# Side-chain edits to a minibinder against proteic killer suppression protein

The target is the proteic killer suppression protein of *Candidatus* Thermokryptus mobilis.

Target sequence: MKNWDEKKVLHLMKGSKKYITILPYSEFKKMERMVLRGMKVDKRKYDVRFKEELLVDLLSCFKGDVAKMAGFIERVNLLRDEPYPNGCEKLEGEIYKILIDDLFLFYRVDEKLRLITVVLVEVAG

Starting binder sequence: QSVIVRFLPNGTIQIERPGYPYAVIINLKDFNMKEENYEKLKEKIERLIELIKNDELTEEEALETLKEFKEILGELPEDGEDEIFIEEELRQ

Co-folded model of the target and the binder:
């Protein structure tokens, strides 16, 4: 029985803040399209994605230090503009390695799709 | 069958699977996590990803998952802290 109302959105709230939202994909895409319409970007940058299993690894690396994690993510997102920054090292199979904030980031670059996939994160040391 | 995870500069995490009817947005910047509760939170996020990955995220499972997050996040109320609760919104 998969009768979830396609207009029903579920929020976990604290006061007026939304901690977690689970929503229909169509509503998610409406929100995404509105954000994109507000942007005046004629040139495509690279899309940066993480393998799903890495979310748990990132949470483990930062142990709930959300500010430090946000800073790291902001710097990883710079790959959208420059996928081969100074200090990156090319490995086999279109995999690259770079040190960001004491973590080694391993990522694949697909030039046809302009897609960067983060495949592994390791604590340096 | 691939789940897509994006981290946005504003501190939100988006979890989606193309062709799947639901997506998840997590606003980590607003979480006040202590290290001792962190493993429980991590387990629930992993569970949620597995539900999406396996096409098992029903409304009942979503509500149960949010109740578990509420218990983890609400166990440390302090003076003047806002209530944690689940809200259902019907989009027009």
């Amino acid at each position: 029985m998969k009768n979830w109302d396609e207009k029903k959105v579920l929020h976990l709230m604290k006061g007026s803040k939304k901690y977690i939202t689970i929503l229909p994909y169509s509503e998610f895409k409406k929100m995404e399209r509105m954000v994109l319409r507000g942007m005046k970007v004629d040139k495509r940058k690279y899309d940066v994605r993480f393998k799903e299993e890495l979310l748990v690894d990132l949470l483990s690396c930062f142990k709930g230090d959300v500010a430090k994690m946000a800073g790291f993510i902001e710097r990883v997102n710079l790959l959208r503009d420059e996928p081969y920054p100074n200090g990156c090292e090319k490995l086999e199979g279109e995999i690259y390695k770079i040190l960001i904030d004491d973590l080694f980031l391993f990522y694949r670059v697909d030039e046809k799709l302009r897609l960067i996939t983060v495949v592994l994160v390791e604590v340096a040391g | 069958q691939s789940v897509i995870v994006r981290f946005l500069p504003n501190g939100t995490i988006q979890i989606e699977r193309p062709g799947y009817p639901y997506a998840v947005i997590i606003n980590l910047k607003d979480f006040n996590m202590k290290e001792e509760n962190y493993e429980k939170l991590k387990e629930k996020i992993e569970r949620l990803i597995e539900l999406i990955k396996n096409d098992e995220l029903t409304e009942e499972e979503a509500l149960e998952t949010l109740k578990e997050f509420k218990e983890i996040l609400g166990e440390l109320p302090e003076d003047g802290e806002d209530e944690i609760f689940i809200e259902e919104e019907l989009r027009q």

All structures and outcomes described here are computational predictions, not measurements.

## Binder helix 1 and the paired strands

With isoleucine in place of Lys42, in binder helix 1, the predicted complex is more stable. Lysine touches target Val56 and hydrogen-bonds to Ser60. Isoleucine gives up that bond but contacts both Val56 and Leu59, suggesting that this patch suits a nonpolar side chain. The edit enters the parent sequence, the best design so far, on which each trial builds and against which it is compared.

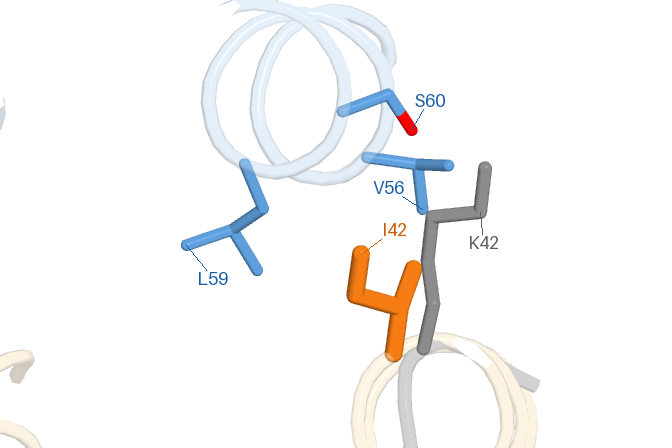
Isoleucine (orange) in place of Lys42 (gray), with target Val56, Leu59 and Ser60 (blue). Only one of the repeated predictions is pictured each time, with dashes for its possible hydrogen bonds; the text goes by what most predictions agree on, which may be fewer bonds.

Tyrosine in place of Phe85, in strand 4, looks neutral in silico. Both residues pair with the backbone of target Met13 and rest against it. Tyrosine adds a hydrogen bond to the target's Gly15 backbone without evident benefit, and phenylalanine stays.

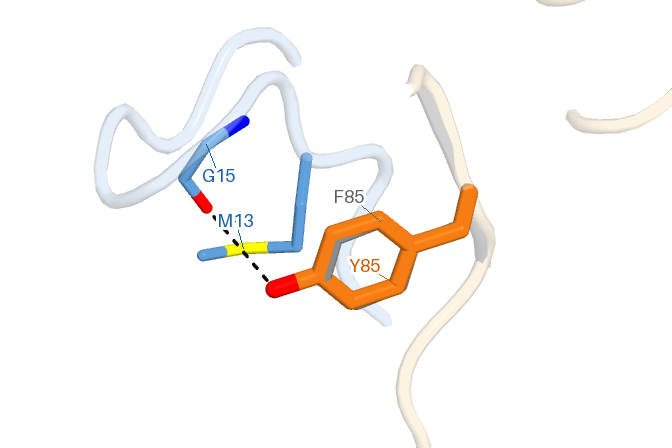
Tyrosine in place of Phe85, with target Met13 and Gly15.

Given serines in place of Asn27 (strand 3) and Ala62 (helix 2), the binder is predicted to bind much as before. Ser27 keeps the hydrogen bonds to target Lys18 and Tyr19 but loses packing against the latter, while Ser62 preserves alanine's contacts with target Trp4 and Ile22. Neither is kept.

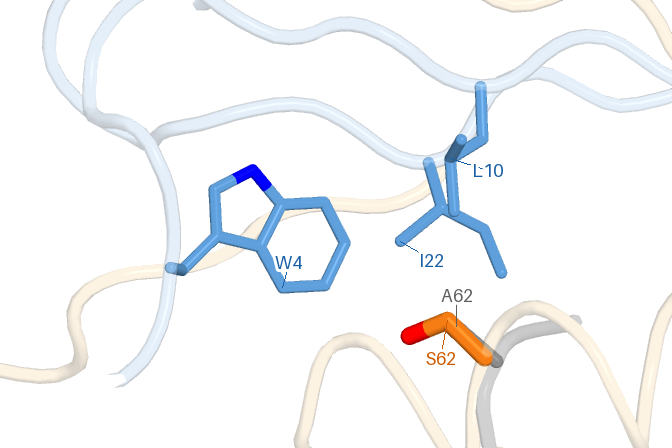
Serine in place of Ala62, with target Trp4, Leu10 and Ile22.

With threonine in place of Ile84 and isoleucine in place of Glu87, the modelled complex is about equally stable. Loop residue 84 now only grazes target Leu12 and Lys14, whereas Ile87, in strand 4, retains backbone pairing and adds packing against target His11 and Met13. Loss and gain may cancel, and the parent sequence stands.

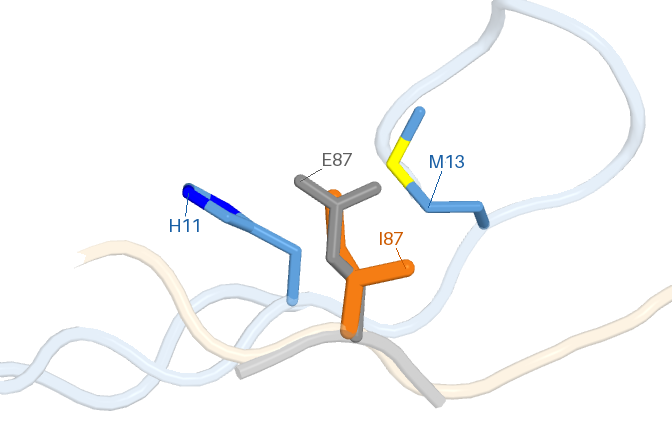
Isoleucine in place of Glu87, with target His11 and Met13.

## Binder helix 2 and nearby strands

Isoleucine in place of Glu59 (helix 2), together with leucine in place of Glu88 (strand 4), looks like a downgrade in silico. Each glutamate forms a salt bridge with target Lys8. The replacements still touch the target but cannot balance that charge, which probably explains the decline. Both glutamates stay.

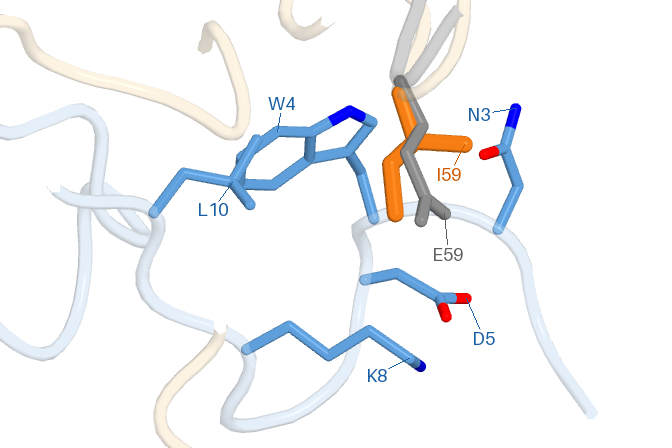
Isoleucine in place of Glu59, with target Trp4, Lys8 and Leu10.

Carrying tyrosine in place of Asn27 and tryptophan in place of Phe69, the binder is expected to bind about as readily. Tyr27 spreads over target Lys18 through Thr21 and hydrogen-bonds to Thr21, although binder Asp30 loses its bond to target Tyr19. In helix 2, Trp69 meets target Ile20 as phenylalanine does. Neither edit is adopted.

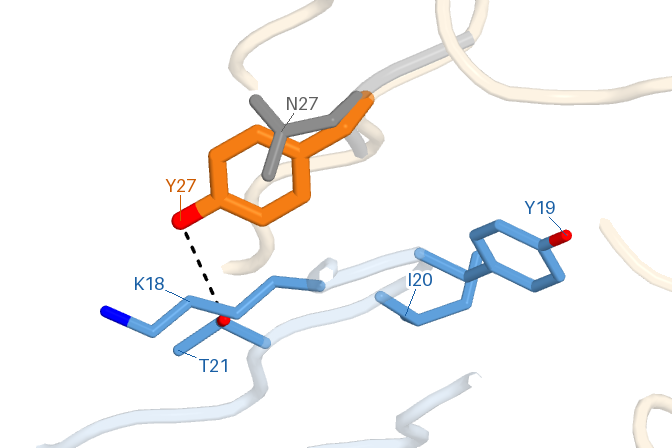
Tyrosine in place of Asn27, with target Lys18, Tyr19, Ile20 and Thr21.

## Binder strand 2 and the loops

With leucine in place of Gly11, in strand 2, the predicted complex is far more stable. Glycine has no side chain and makes no consistent contact, whereas leucine reaches Val66, Met69, Ala70 and Ile73 on a target helix. Covering this hydrophobic surface is the likely source of the gain. Leu11 joins the parent sequence.

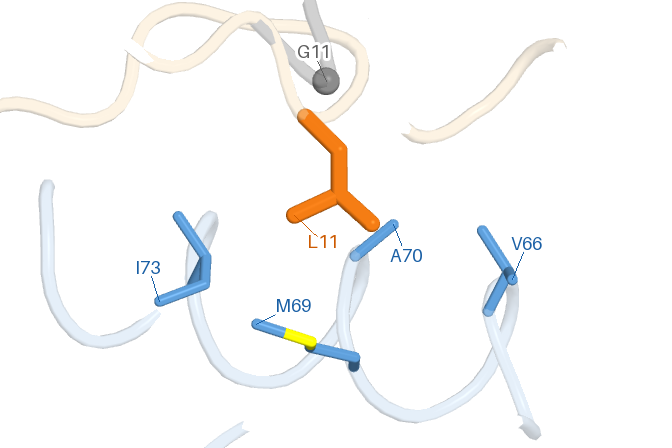
Leucine in place of Gly11, with target Val66, Met69, Ala70 and Ile73.

Lysine in place of Pro18 and leucine in place of Ile84, both in loops, look like an upgrade in silico. Residue 18 only brushes target Tyr25 either way. Leu84 retains contact with target Leu12 and Lys14 and also reaches Tyr19. Elsewhere, binder Phe7 and Ile13 gain contact with target Leu59, and binder Pro9 with target Asn77. The trial cannot apportion credit, and both edits are carried forward.

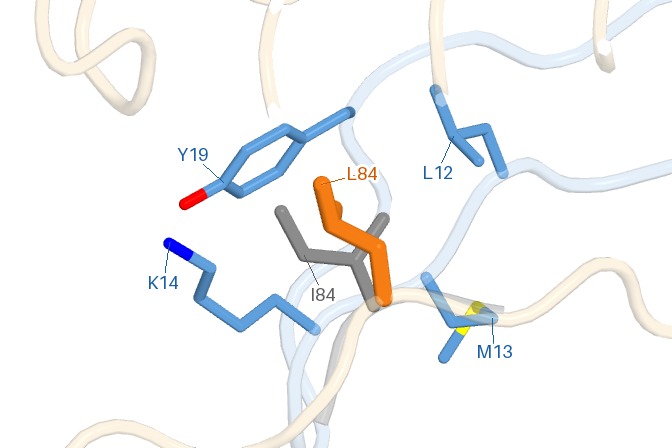
Leucine in place of Ile84, with target Leu12, Lys14 and Tyr19.

## Along the target's strands

Given proline in place of Glu87, the binder is predicted to bind far less readily. Proline touches target His11 and Met13 but, lacking an amide hydrogen, loses the backbone bond to His11. Isoleucine here keeps that bond in an earlier, neutral trial, so broken strand pairing is the probable cause. The edit is dropped.

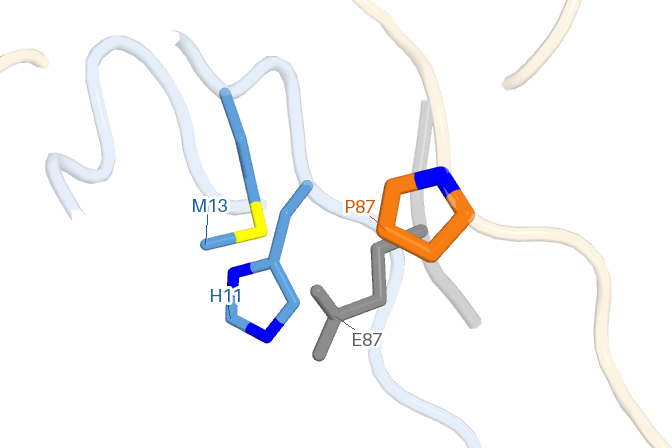
Proline in place of Glu87, with target His11 and Met13.

With arginine in place of Ile25, in strand 3, the computed complex is much less stable. Backbone pairing with target Thr21 survives, but packing against Leu23 and Phe28 disappears. A long, charged side chain appears ill suited to this nonpolar patch, and isoleucine stays.

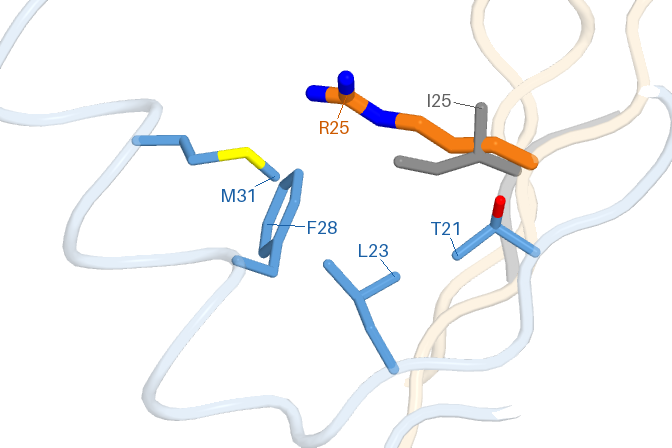
Arginine in place of Ile25, with target Thr21, Leu23 and Phe28.

Leucine in place of Lys70, combined with glutamine in place of Leu84, looks like a step down in silico. Residue 70, in helix 2, contacts target Leu12 in either form. Polar Gln84 keeps target Lys14 but loses Leu12 and Tyr19, a plausible cause that the paired edits cannot confirm. Neither is retained.

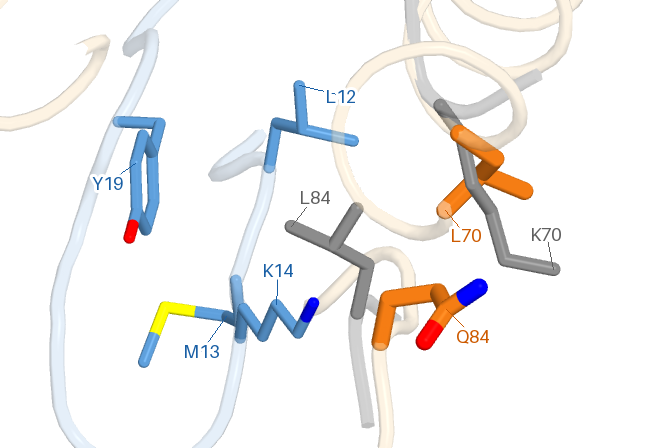
Glutamine in place of Leu84 and leucine in place of Lys70, with target Leu12, Lys14 and Tyr19.

## Around the target's helices

Carrying asparagine in place of Glu16 and methionine in place of Phe85, the binder is expected to bind much less readily. In strand 2, Asn16 still touches target Tyr25 and Phe28 but lacks glutamate's hydrogen bond to Tyr25 and salt bridge to Lys29. Met85 keeps backbone pairing with target Met13 but loses the packing. Either edit could be responsible, and both are discarded.

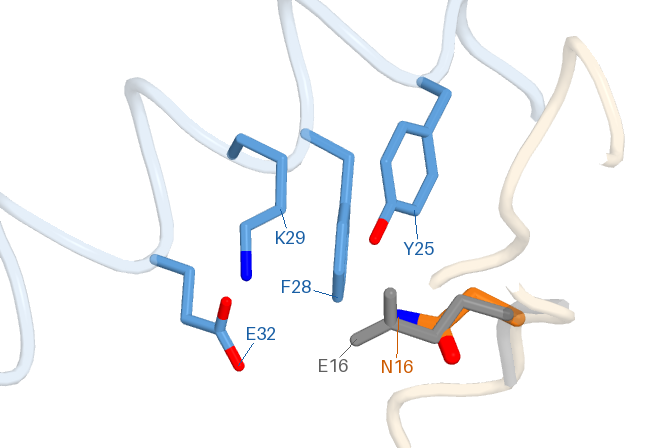
Asparagine in place of Glu16, with target Tyr25, Phe28 and Lys29.

With leucine in place of Val3, near the binder's N terminus, the predicted complex is about as stable. Leucine still lies against target Glu52, and losing valine's backbone hydrogen bond to that residue seems to cost little. The parent sequence is unchanged.

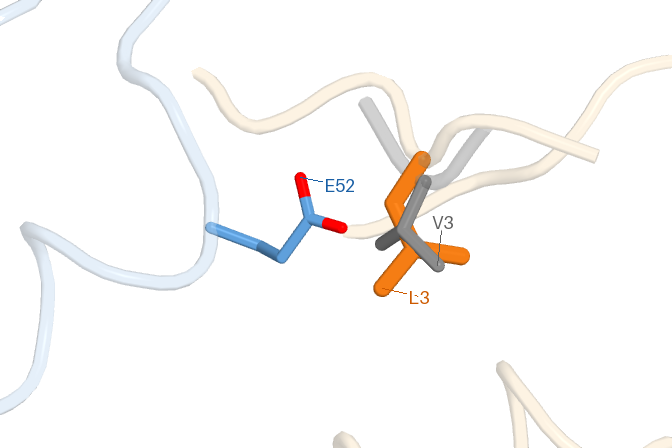
Leucine in place of Val3, with target Glu52.

Lysine in place of Glu39, in helix 1, looks like a downgrade in silico. Neither side chain touches the target consistently, so the contacts do not explain the cost of this charge reversal. Glutamate stays.

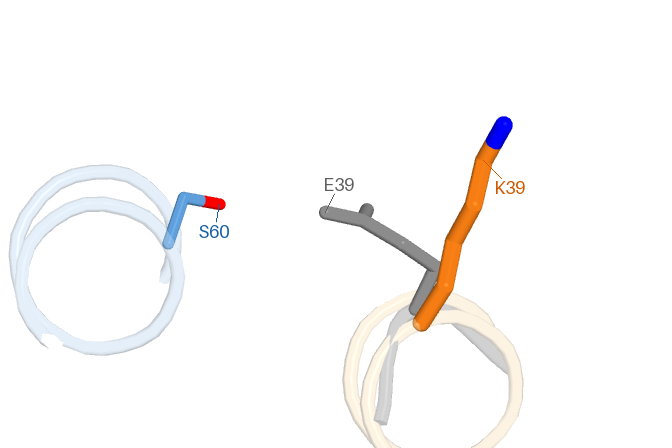
Lysine in place of Glu39, with target Ser60.

Given isoleucine in place of Pro9, in strand 1, the binder is predicted to bind far less readily. Proline rests against target Asn77, whereas isoleucine finds no lasting partner, and binder Phe7 and Ile13 lose target Leu59. Proline's rigid ring may help position these strands. The edit is not kept.

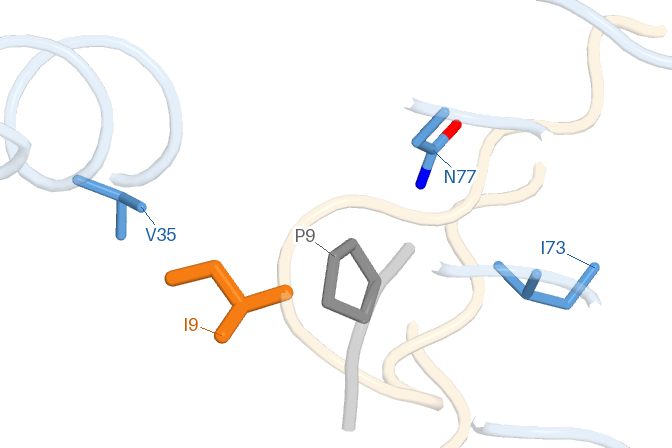
Isoleucine in place of Pro9, with target Val35, Ile73 and Asn77.

With lysine in place of Tyr38 and valine in place of Leu84, the modelled complex is much less stable. From helix 1, Tyr38 hydrogen-bonds to the backbone of target Leu59 and covers Leu59, Lys63 and Gly64, while lysine engages only Lys63. The shorter Val84 loses target Leu12 and Tyr19. Both losses may contribute, and neither edit is adopted.

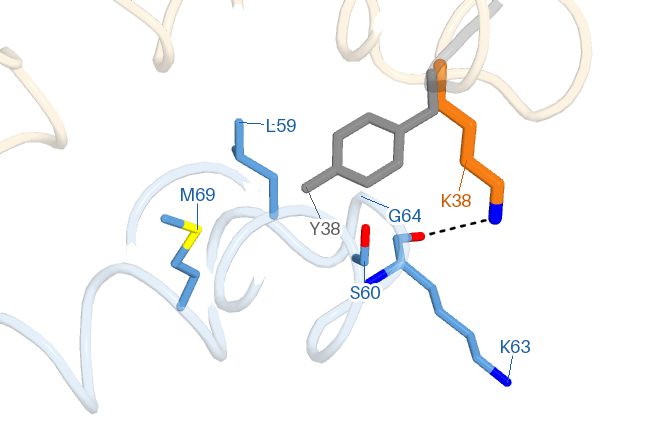
Lysine in place of Tyr38, with target Leu59, Lys63 and Gly64.

## The whole interface

The best design carries Leu11, Lys18, Ile42 and Leu84. Its interface is confidently modelled, and it is predicted to bind far better than the starting design.

Final binder sequence: QSVIVRFLPNLTIQIERKGYPYAVIINLKDFNMKEENYEKLIEKIERLIELIKNDELTEEEALETLKEFKEILGELPEDGEDELFIEEELRQ

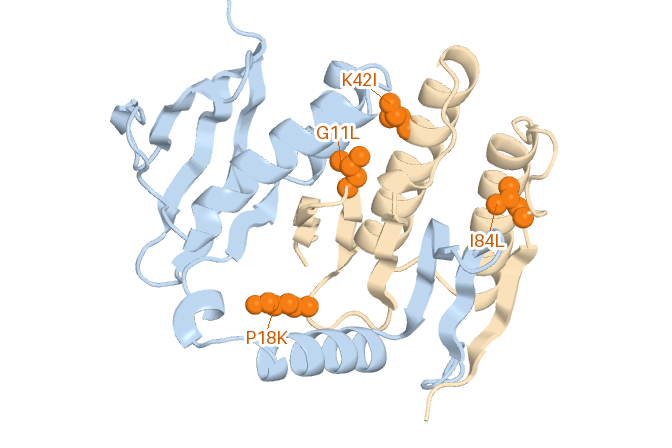
The final complex, with the target pale blue, the binder pale orange and side chains that differ from the start as orange spheres.

The predictions favor a binder that pairs its backbone with the target's strands and covers the adjoining nonpolar patches. Single edits support leucine at binder position 11 against target Met69 and Ala70, isoleucine at 42 against Val56 and Leu59, and isoleucine at 25 against Leu23 and Phe28. They also favor proline at 9, an intact backbone amide at 87 and, for unclear reasons, glutamate over lysine at 39.

Paired edits suggest, less firmly, keeping binder Leu84, Tyr38 and an aromatic ring at 85, along with glutamates at 59 and 88 facing target Lys8 and at 16 facing target Lys29. The predictions disfavor proline at a strand-pairing position, charge on a hydrophobic patch and removal of these salt bridges, while extra hydrogen bonds from positions 27 and 85 bring no evident gain.